Substitutions in a helical minibinder against a ribonuclease P protein

Target, the ribonuclease P protein component from Porphyromonas (possibly one domain of it): MLRHTLGKEERIYLRSELQQLFASRGSFVCYPFRVIYHQLTRQEEHLKMMVSVPKRRLKRAVDRNRIKRLTREAFRLHKEELLDHLPAEHTLLIGYIYVGEGVKGHKSVTRGVTEALTKLSKLYDEGAQVD

Starting binder, a 94-residue miniprotein: DYEKEVEKIVKDFRKSMKNILRKMEELRENKSDPSEVEKVEKELRSIYNEAMKRLDELSSDVNKEEIKELKKWFKAIFEIFEDLLDELEEEANQ

Structure prediction before any mutation:
């Protein structure tokens, strides 16, 4: 299976990384996503993400794959907004879970992705403590 | 007390989800047929439903909003796993 297409891209694909993502209960909504996140001691990558689009939300595979591609593209293009705020000693794991009604377009997906990046950046700017 | 019960529910859920991940890896490595993927999906749903039932049993007027937010977190994790199992099922049908 080729689901881990690029190990250096900021994608969550290892069993251990997935387990770590649900080690904390931090979450919020940036429509059309519910966003979960977890901070850990610095790994090779500074920032890693995944996107999930369940069949219950979108029953056609082409639609689910479109949302996943749009989400990954928006993340890749905008992730520097968060990276500039993330302490070098940490890695942040981010999960985007699609909660939209129907197939949202490029603008809606991009807005959800970037609003989440901004919100996470503000958590670090507002003195969110990392032990 | 309430805090201890919540921690126990979360701990049990995380343990069960770790076991689901192990089973998913085994399905992928063994190129299991769709019926084996379906069995793991049913197990996942049972784990999720049990967690929701336990949270409902803890729910009261004073903690209702916290329980509601906890349920959303559990649902988010469940939906991630559901998506992963959907992909495995599609692979098994090829």
């Amino acid at each position: 299976m080729l689901r881990h297409t690029l190990g250096k891209e900021e994608r969550i694909y290892l069993r251990s990384e997935l387990q770590q993502l649900f080690a904390s209960r931090g979450s919020f909504v940036c429509y059309p996503f519910r966003v979960i996140y977890h901070q850990l001691t610095r790994q090779e990558e500074h920032l890693k993400m995944m996107v999930s689009v369940p069949k219950r939300r979108l029953k056609r595979a082409v639609d689910r794959n479109r949302i996943k591609r749009l989400t990954r593209e928006a993340f890749r293009l905008h992730k520097e907004e968060l990276l500039d705020h993330l302490p070098a000693e940490h890695t942040l794991l981010i999960g985007y879970i699609y909660v939209g009604e129907g197939v949202k377009g490029h603008k809606s997906v991009t807005r959800g992705v970037t609003e989440a990046l901004t919100k996470l950046s503000k958590l670090y700017d507002e003195g969110a403590q990392v032990d | 007390d309430y805090e201890k019960e919540v921690e126990k529910i979360v701990k049990d859920f995380r343990k069960s989800m770790k076991n689901i991940l192990r089973k998913m890896e085994e399905l992928r490595e063994n190129k299991s047929d769709p019926s084996e993927v379906e069995k793991v999906e049913k197990e996942l749903r049972s784990i999720y439903n049990e967690a929701m039932k336990r949270l409902d049993e803890l729910s009261s007027d004073v903690n209702k909003e916290e329980i509601k937010e906890l349920k959303k977190w559990f649902k988010a994790i469940f939906e991630i796993f559901e998506d992963l199992l959907d992909e495995l099922e599609e692979e098994a049908n090829q």

The site combined a hydrophobic patch (target L18, F22, I36, M50 and I97) with a strongly basic rim (target R15, R25, R34, K55, R56, R57, R64 and K68). Binder helix 1 lay along the target helix bearing R15 and F22, while binder helix 3 crossed the strands and the loop containing P54. All structures and outcomes were computed, and no affinity was measured. Each design was made from, and compared with, the best so far, called the working design.

The first design combined R14->H in helix 1 with L84->A, E87->P and E90->A in helix 3, and its predicted grip on the target loosened greatly. No reliable pose emerged. Binder R14 had hydrogen-bonded to the backbone of target F22 and A23, L84 had grazed target L18, and E87 and E90 had formed salt bridges with target K68 and R64. Removing the acids or placing proline in a helix could each have been costly.

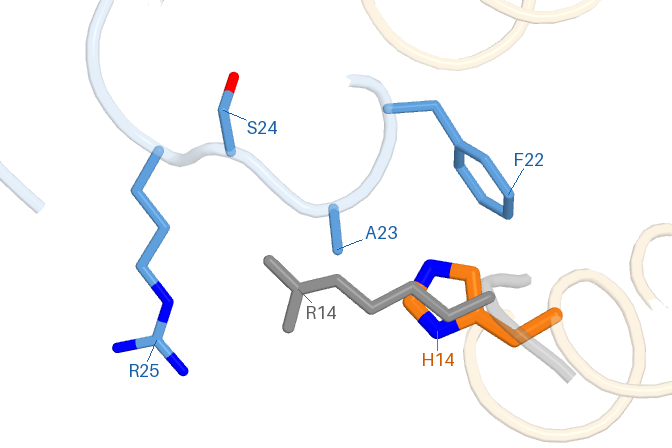
R14->H near target F22 and A23, with the old side chain gray, the new one orange and target residues blue. Only one of the repeated predictions is pictured each time, with dashes for its possible hydrogen bonds; the description keeps to bonds found in a majority of the models.

With R14->V, E25->Y, E69->Q and W73->E, the modelled complex seemed far more loosely bound. Its pose was uncertain. Binder E25 had paired with target R15, W73 had rested against target F22 and R25, and E69 had lacked a steady partner. An acid beside the F22 ring was a plausible liability, but was not tested alone.

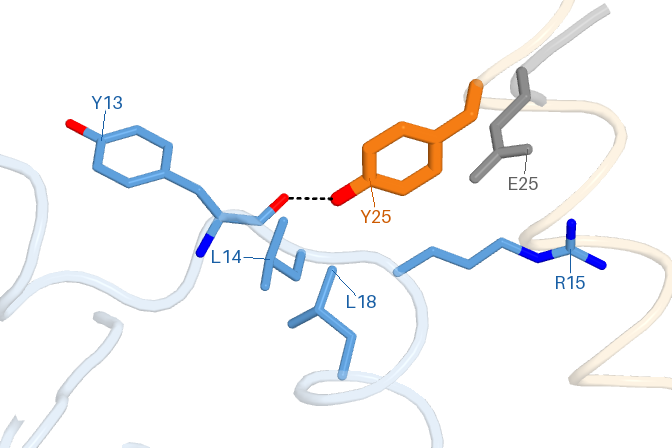
E25->Y near target L14, R15 and L18.

Predicted engagement of the target by the A76->K variant waned sharply. The binder could no longer be placed with confidence. Its A76, in helix 3, had lightly touched target R34, I36 and I97, so lysine probably brought too much bulk, and a positive charge, to a partly hydrophobic surface beside an arginine.

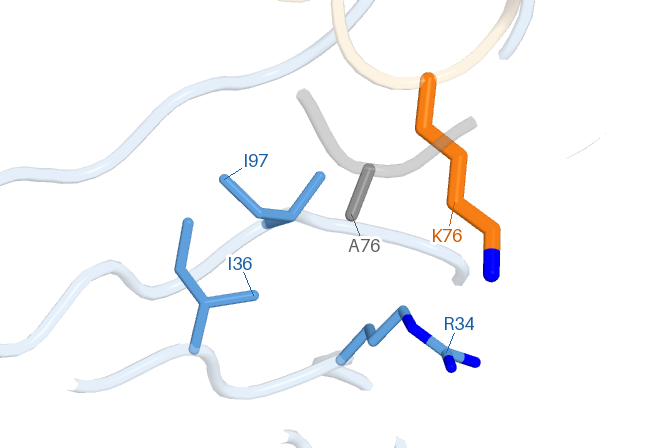
A76->K near target R34, I36 and I97.

The verdict on R22->Y, I80->N, D83->W and E91->K was a large predicted loss. Again the pose was unresolved. Binder I80 had packed against target M50 and I97, and D83 had engaged the target V53 backbone and K68. Binder R22 had only brushed target R15, and E91 had made no steady contact. Polar asparagine and bulky tryptophan may both have fitted poorly.

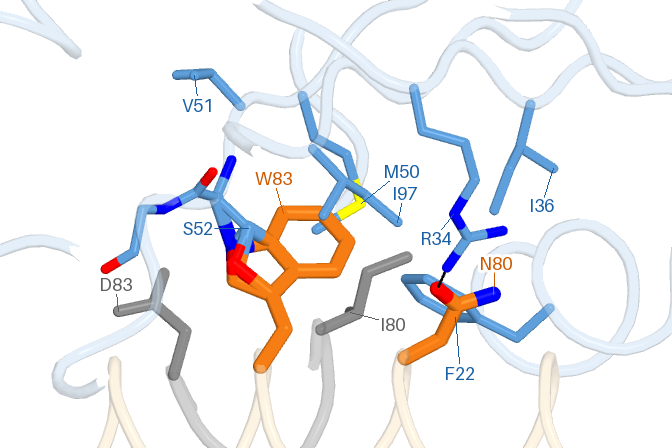
D83->W and I80->N near target M50, S52, V53 and I97.

Carrying E69->M, the binder was predicted to be much weaker than the working design. Neither side chain at this helix 3 position touched the target steadily. Binder D83 lost its hydrogen bond to the target V53 backbone, but the contacts did not explain so large an effect.

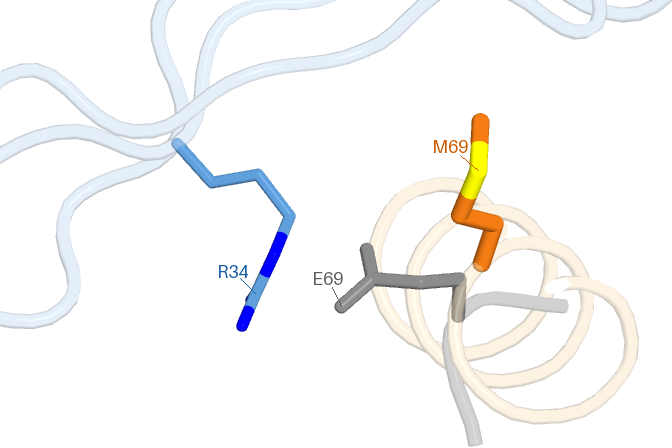
E69->M with target R34.

The predicted grip of the E25->I variant neither tightened nor loosened. This helix 1 position exchanged its salt bridge with target R15 for packing against target L14 and R15, and binder M24 and R28 also reached L14. The added packing may have offset the lost charge pair. The substitution was not retained.

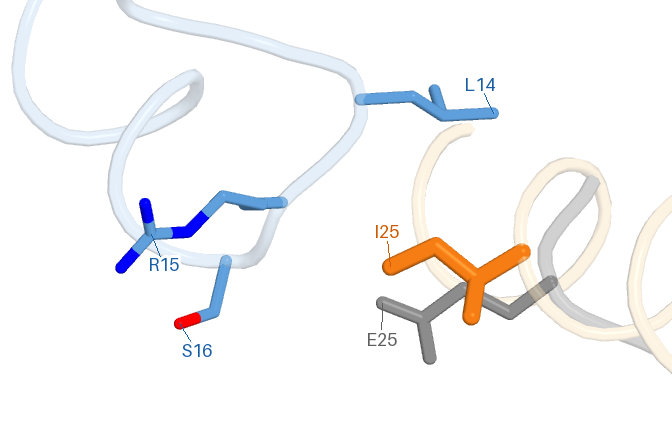
E25->I near target L14, R15 and S16.

With R14->N, W73->Y, E79->W and E90->P, the complex appeared much more loosely bound in the prediction. Binder N14 scarcely reached target F22 and A23, although Y73 hydrogen-bonded to the backbone of target F22 and S24. Binder W79 kept contact with target P54 but lacked the glutamate's salt bridges to target R56 and R57, and P90 gave up target R64. No single change could be blamed.

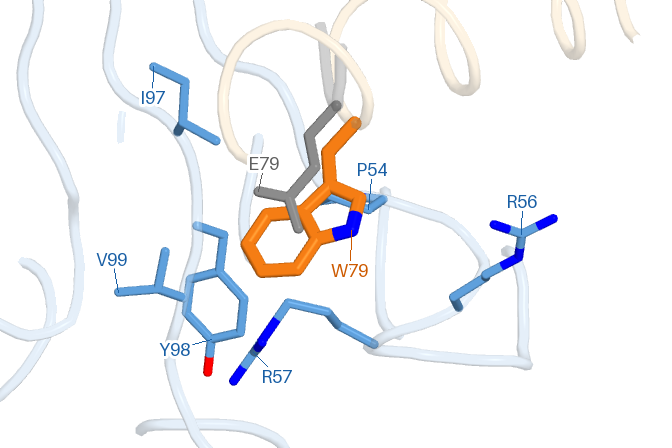
E79->W near target P54, R56 and R57.

Computed engagement fell steeply for the variant with K18->H, R28->Y and D83->T. Binder H18 still lay against target Q19, and Y28 found new contacts with target L6 and R11. Binder T83 hydrogen-bonded to target S52 in place of the aspartate's links to V53 and K68, while binder R14 lost target A23. The new contacts apparently did not compensate.

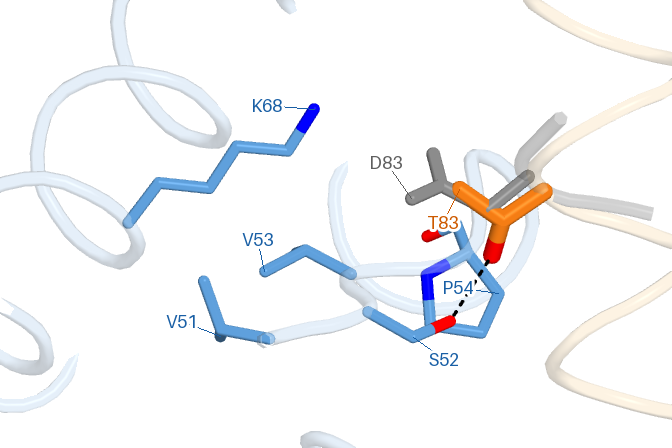
D83->T near target S52, V53 and K68.

The combination of E25->Y, R28->M, K72->D and D86->Y was judged a predicted loss. Binder Y25 replaced its salt bridge with packing on target R15 and L18 and hydrogen bonds to the target Y13 and R15 backbone. Binder M28 had no steady partner, Y86 stayed against target K55, and D72 only grazed target R34, which the lysine had pressed against. The bridge from binder E90 to target R64 also vanished, so weaker charge pairing may have contributed.

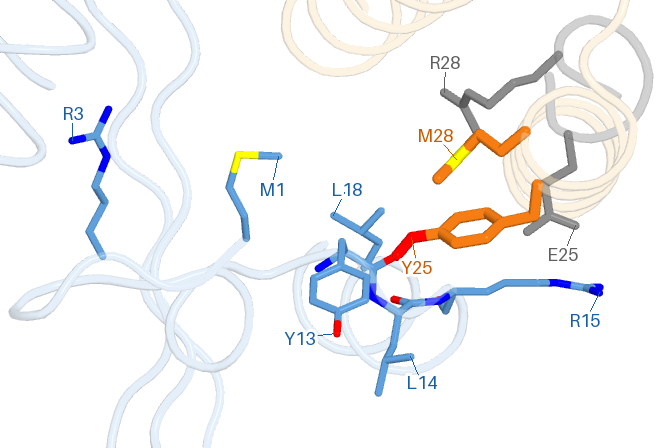
E25->Y and R28->M near target Y13, R15 and L18.

A binder carrying E7->F, R14->I, D86->L and E91->I was expected to be far weaker than the working design. It had no dependable pose. Hydrophobic side chains had replaced charged ones, including binder E7, which had paired with target R25, and D86, which had adjoined target K55. Losing acids probably suited this basic surface poorly.

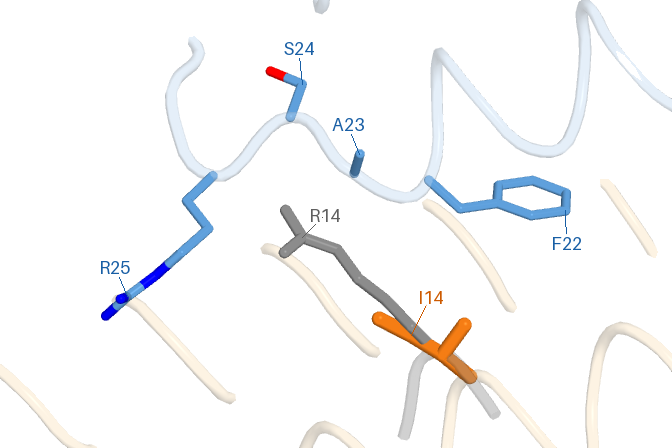
R14->I near target F22, A23 and R25.

The modelled grip of the variant with R28->K, W73->A and E79->G loosened greatly. No convincing pose remained. Binder R28 had made no steady contact, but W73 had covered target F22 and R25, and E79 had bridged to target R56 and R57. Trimming both helix 3 residues at once may have removed too much support.

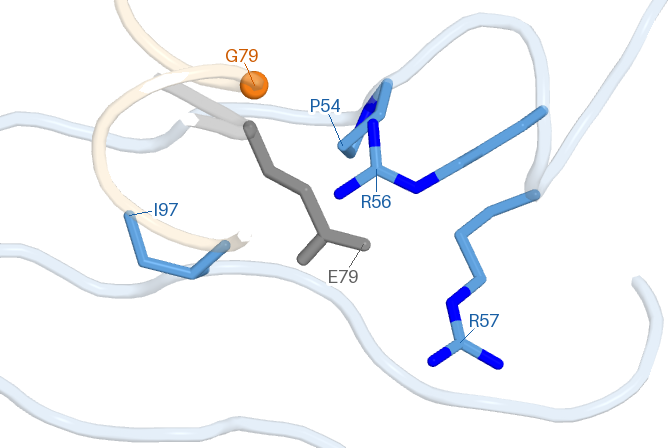
E79->G near target P54, R56 and R57.

With K72->G, the predicted complex seemed more tightly bound. The helix 3 lysine had pressed against target R34, bringing like charges together, whereas glycine hardly touched it, and binder W73 gained contact with target S27. Relief of repulsion or crowding was the likely reason. Aspartate had also removed this positive charge, but its effect was obscured by accompanying substitutions. This became the working design.

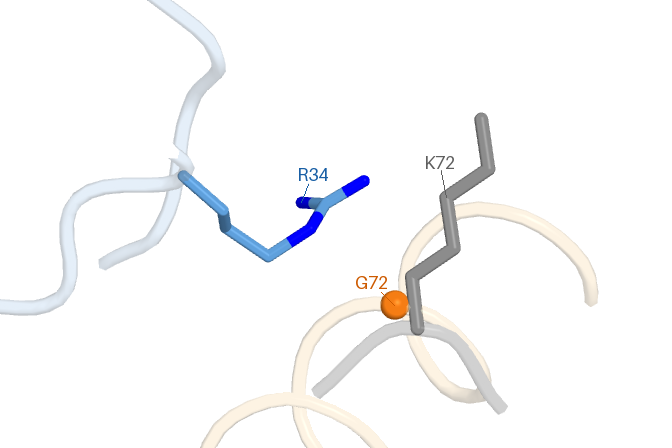
K72->G beside target R34.

Predicted engagement intensified with E41->S, E79->G and D83->A. Position 41, in binder helix 2, lay off the interface throughout. Binder G79 gave up the salt bridges to target R56 and R57, and A83 packed against target S52 and P54 without the aspartate's bonds to V53 and K68. Small residues may have let helix 3 settle more comfortably, although the contacts offered no clear explanation. Neither acid was therefore indispensable here, despite the earlier loss that included E79->G. All three substitutions were carried forward.

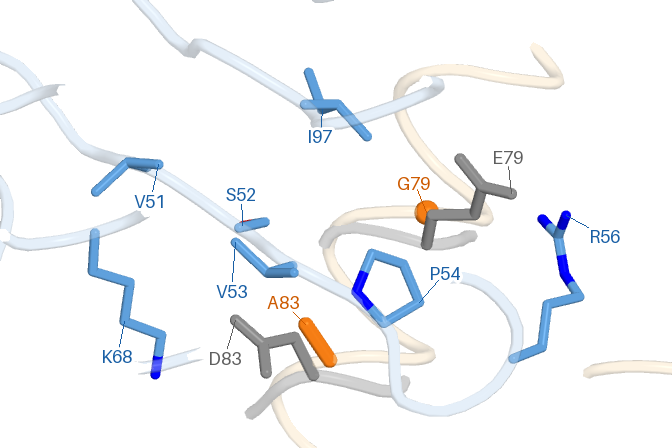
D83->A and E79->G near target S52, P54, R56 and K68.

For L21->E, the verdict was a large predicted loss. The helix 1 leucine had packed against target L18 and Q19, whereas glutamate made no steady contact. The pose shifted, breaking the bonds from binder E7 to target R25 and from binder R14 to the target F22 backbone. Leucine probably served as a hydrophobic anchor that a carboxylate could not replace.

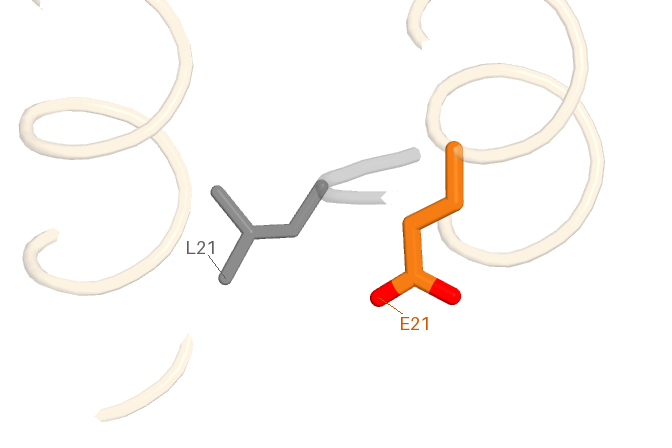
L21->E, with the old binder laid onto the new pose and no target residue close enough to be drawn.

Carrying R14->V, the binder was predicted to be about as strong as the working design. Valine still packed against target F22, without the arginine's backbone hydrogen bonds. Binder K18 gained contact with F22, while binder E7 lost target R25. The arginine thus seemed dispensable in this background, casting doubt on its part in the earlier losses. The working design was unchanged.

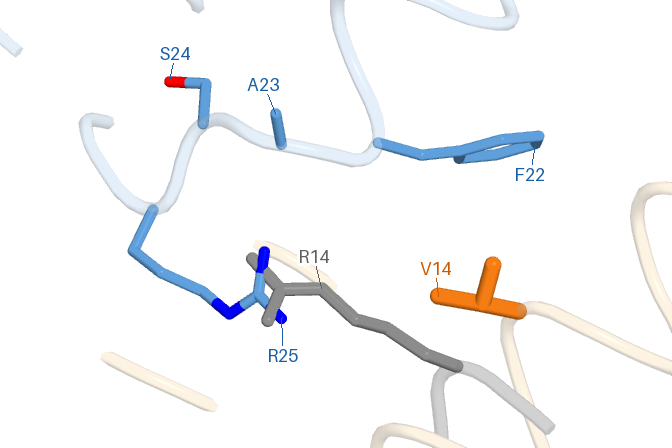
R14->V near target F22 and A23.

The computed grip of the variant with V10->R, R22->D, E69->R and W73->V tightened. Binder R10 added hydrogen bonds to the backbone of target A23 and S24, despite lying near the like charge of target R25, while binder R14 lost its backbone bonds. Binder D22 formed a salt bridge with target R15, which the arginine had only brushed. In helix 3, R69 hydrogen-bonded to the target R25 backbone, and V73 gave up the tryptophan's contacts with target F22 and I36 to lie along target S24 to S27. Binder G72 gained a backbone hydrogen bond to S27. A closer fit to this loop and better charge pairing probably helped, but no substitution was isolated. All four entered the working design.

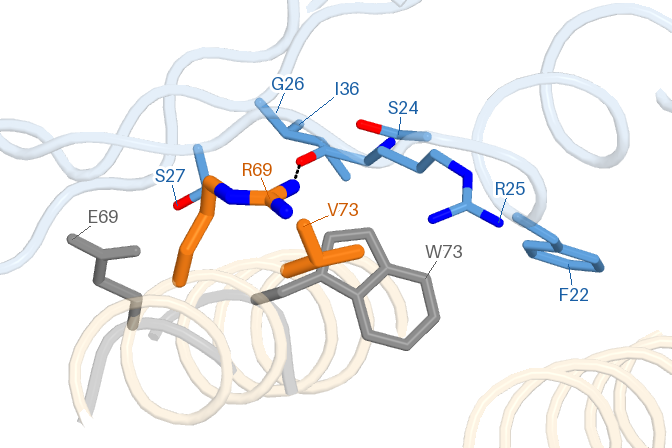
W73->V and E69->R near target F22, S24, R25, G26 and S27.

With E25->D, R45->N and F74->L, the modelled complex seemed just as tightly bound. The shorter acid preserved the salt bridge to target R15, and binder positions 45 and 74 had no steady target contact before or after. These substitutions were not kept.

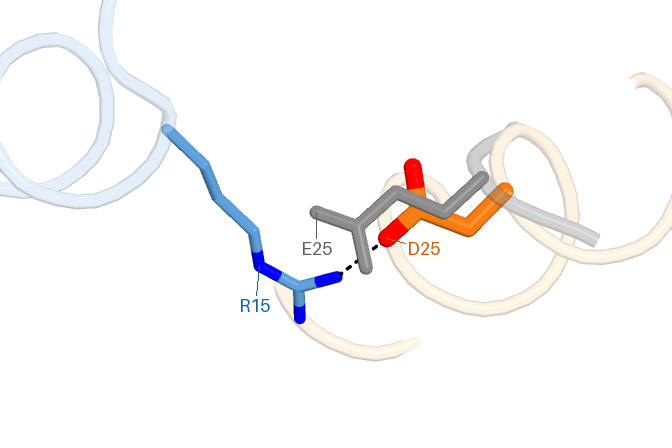
E25->D beside target R15.

The best design overall carried V10->R, R22->D, E41->S, E69->R, K72->G, W73->V, E79->G and D83->A. It had a confidently modelled interface and was predicted to bind far better than the starting binder.

Final binder: DYEKEVEKIRKDFRKSMKNILDKMEELRENKSDPSEVEKVSKELRSIYNEAMKRLDELSSDVNKEEIKRLKGVFKAIFGIFEALLDELEEEANQ

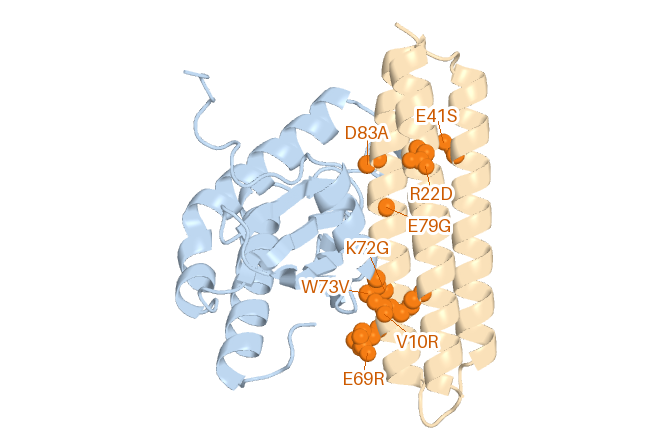
The final complex, with the target pale blue, the binder pale orange and side chains that differ from the start shown as orange spheres.

The predictions favored a hydrophobic center, with binder M17, L21, I77 and F81 around target F22, and binder I80 against target M50 and I97. Of these, only L21 was changed alone, and it did not tolerate glutamate. Small residues were favored along helix 3: glycine at 72, alanine at 76 and, as part of a combined change, glycine at 79 and alanine at 83. At the target loop from S24 to S27, the favored combination was a compact valine at binder position 73 with arginines at 10 and 69 bonding to the target backbone.

Around the rim, the best model paired binder E7 with target R25, D22 and E25 with R15, E82 with R56, E87 with K68 and E90 with R64. Not every polar contact was required, since binder position 25 tolerated isoleucine and position 14 tolerated valine. The predictions argued against lysine at binder 72 or 76 near target R34, an acid at 21 and, for unexplained reasons, methionine at 69. Prolines in helix 3 and bulky aromatics at 79 or 83 were also disfavored, although they were tried only alongside other substitutions.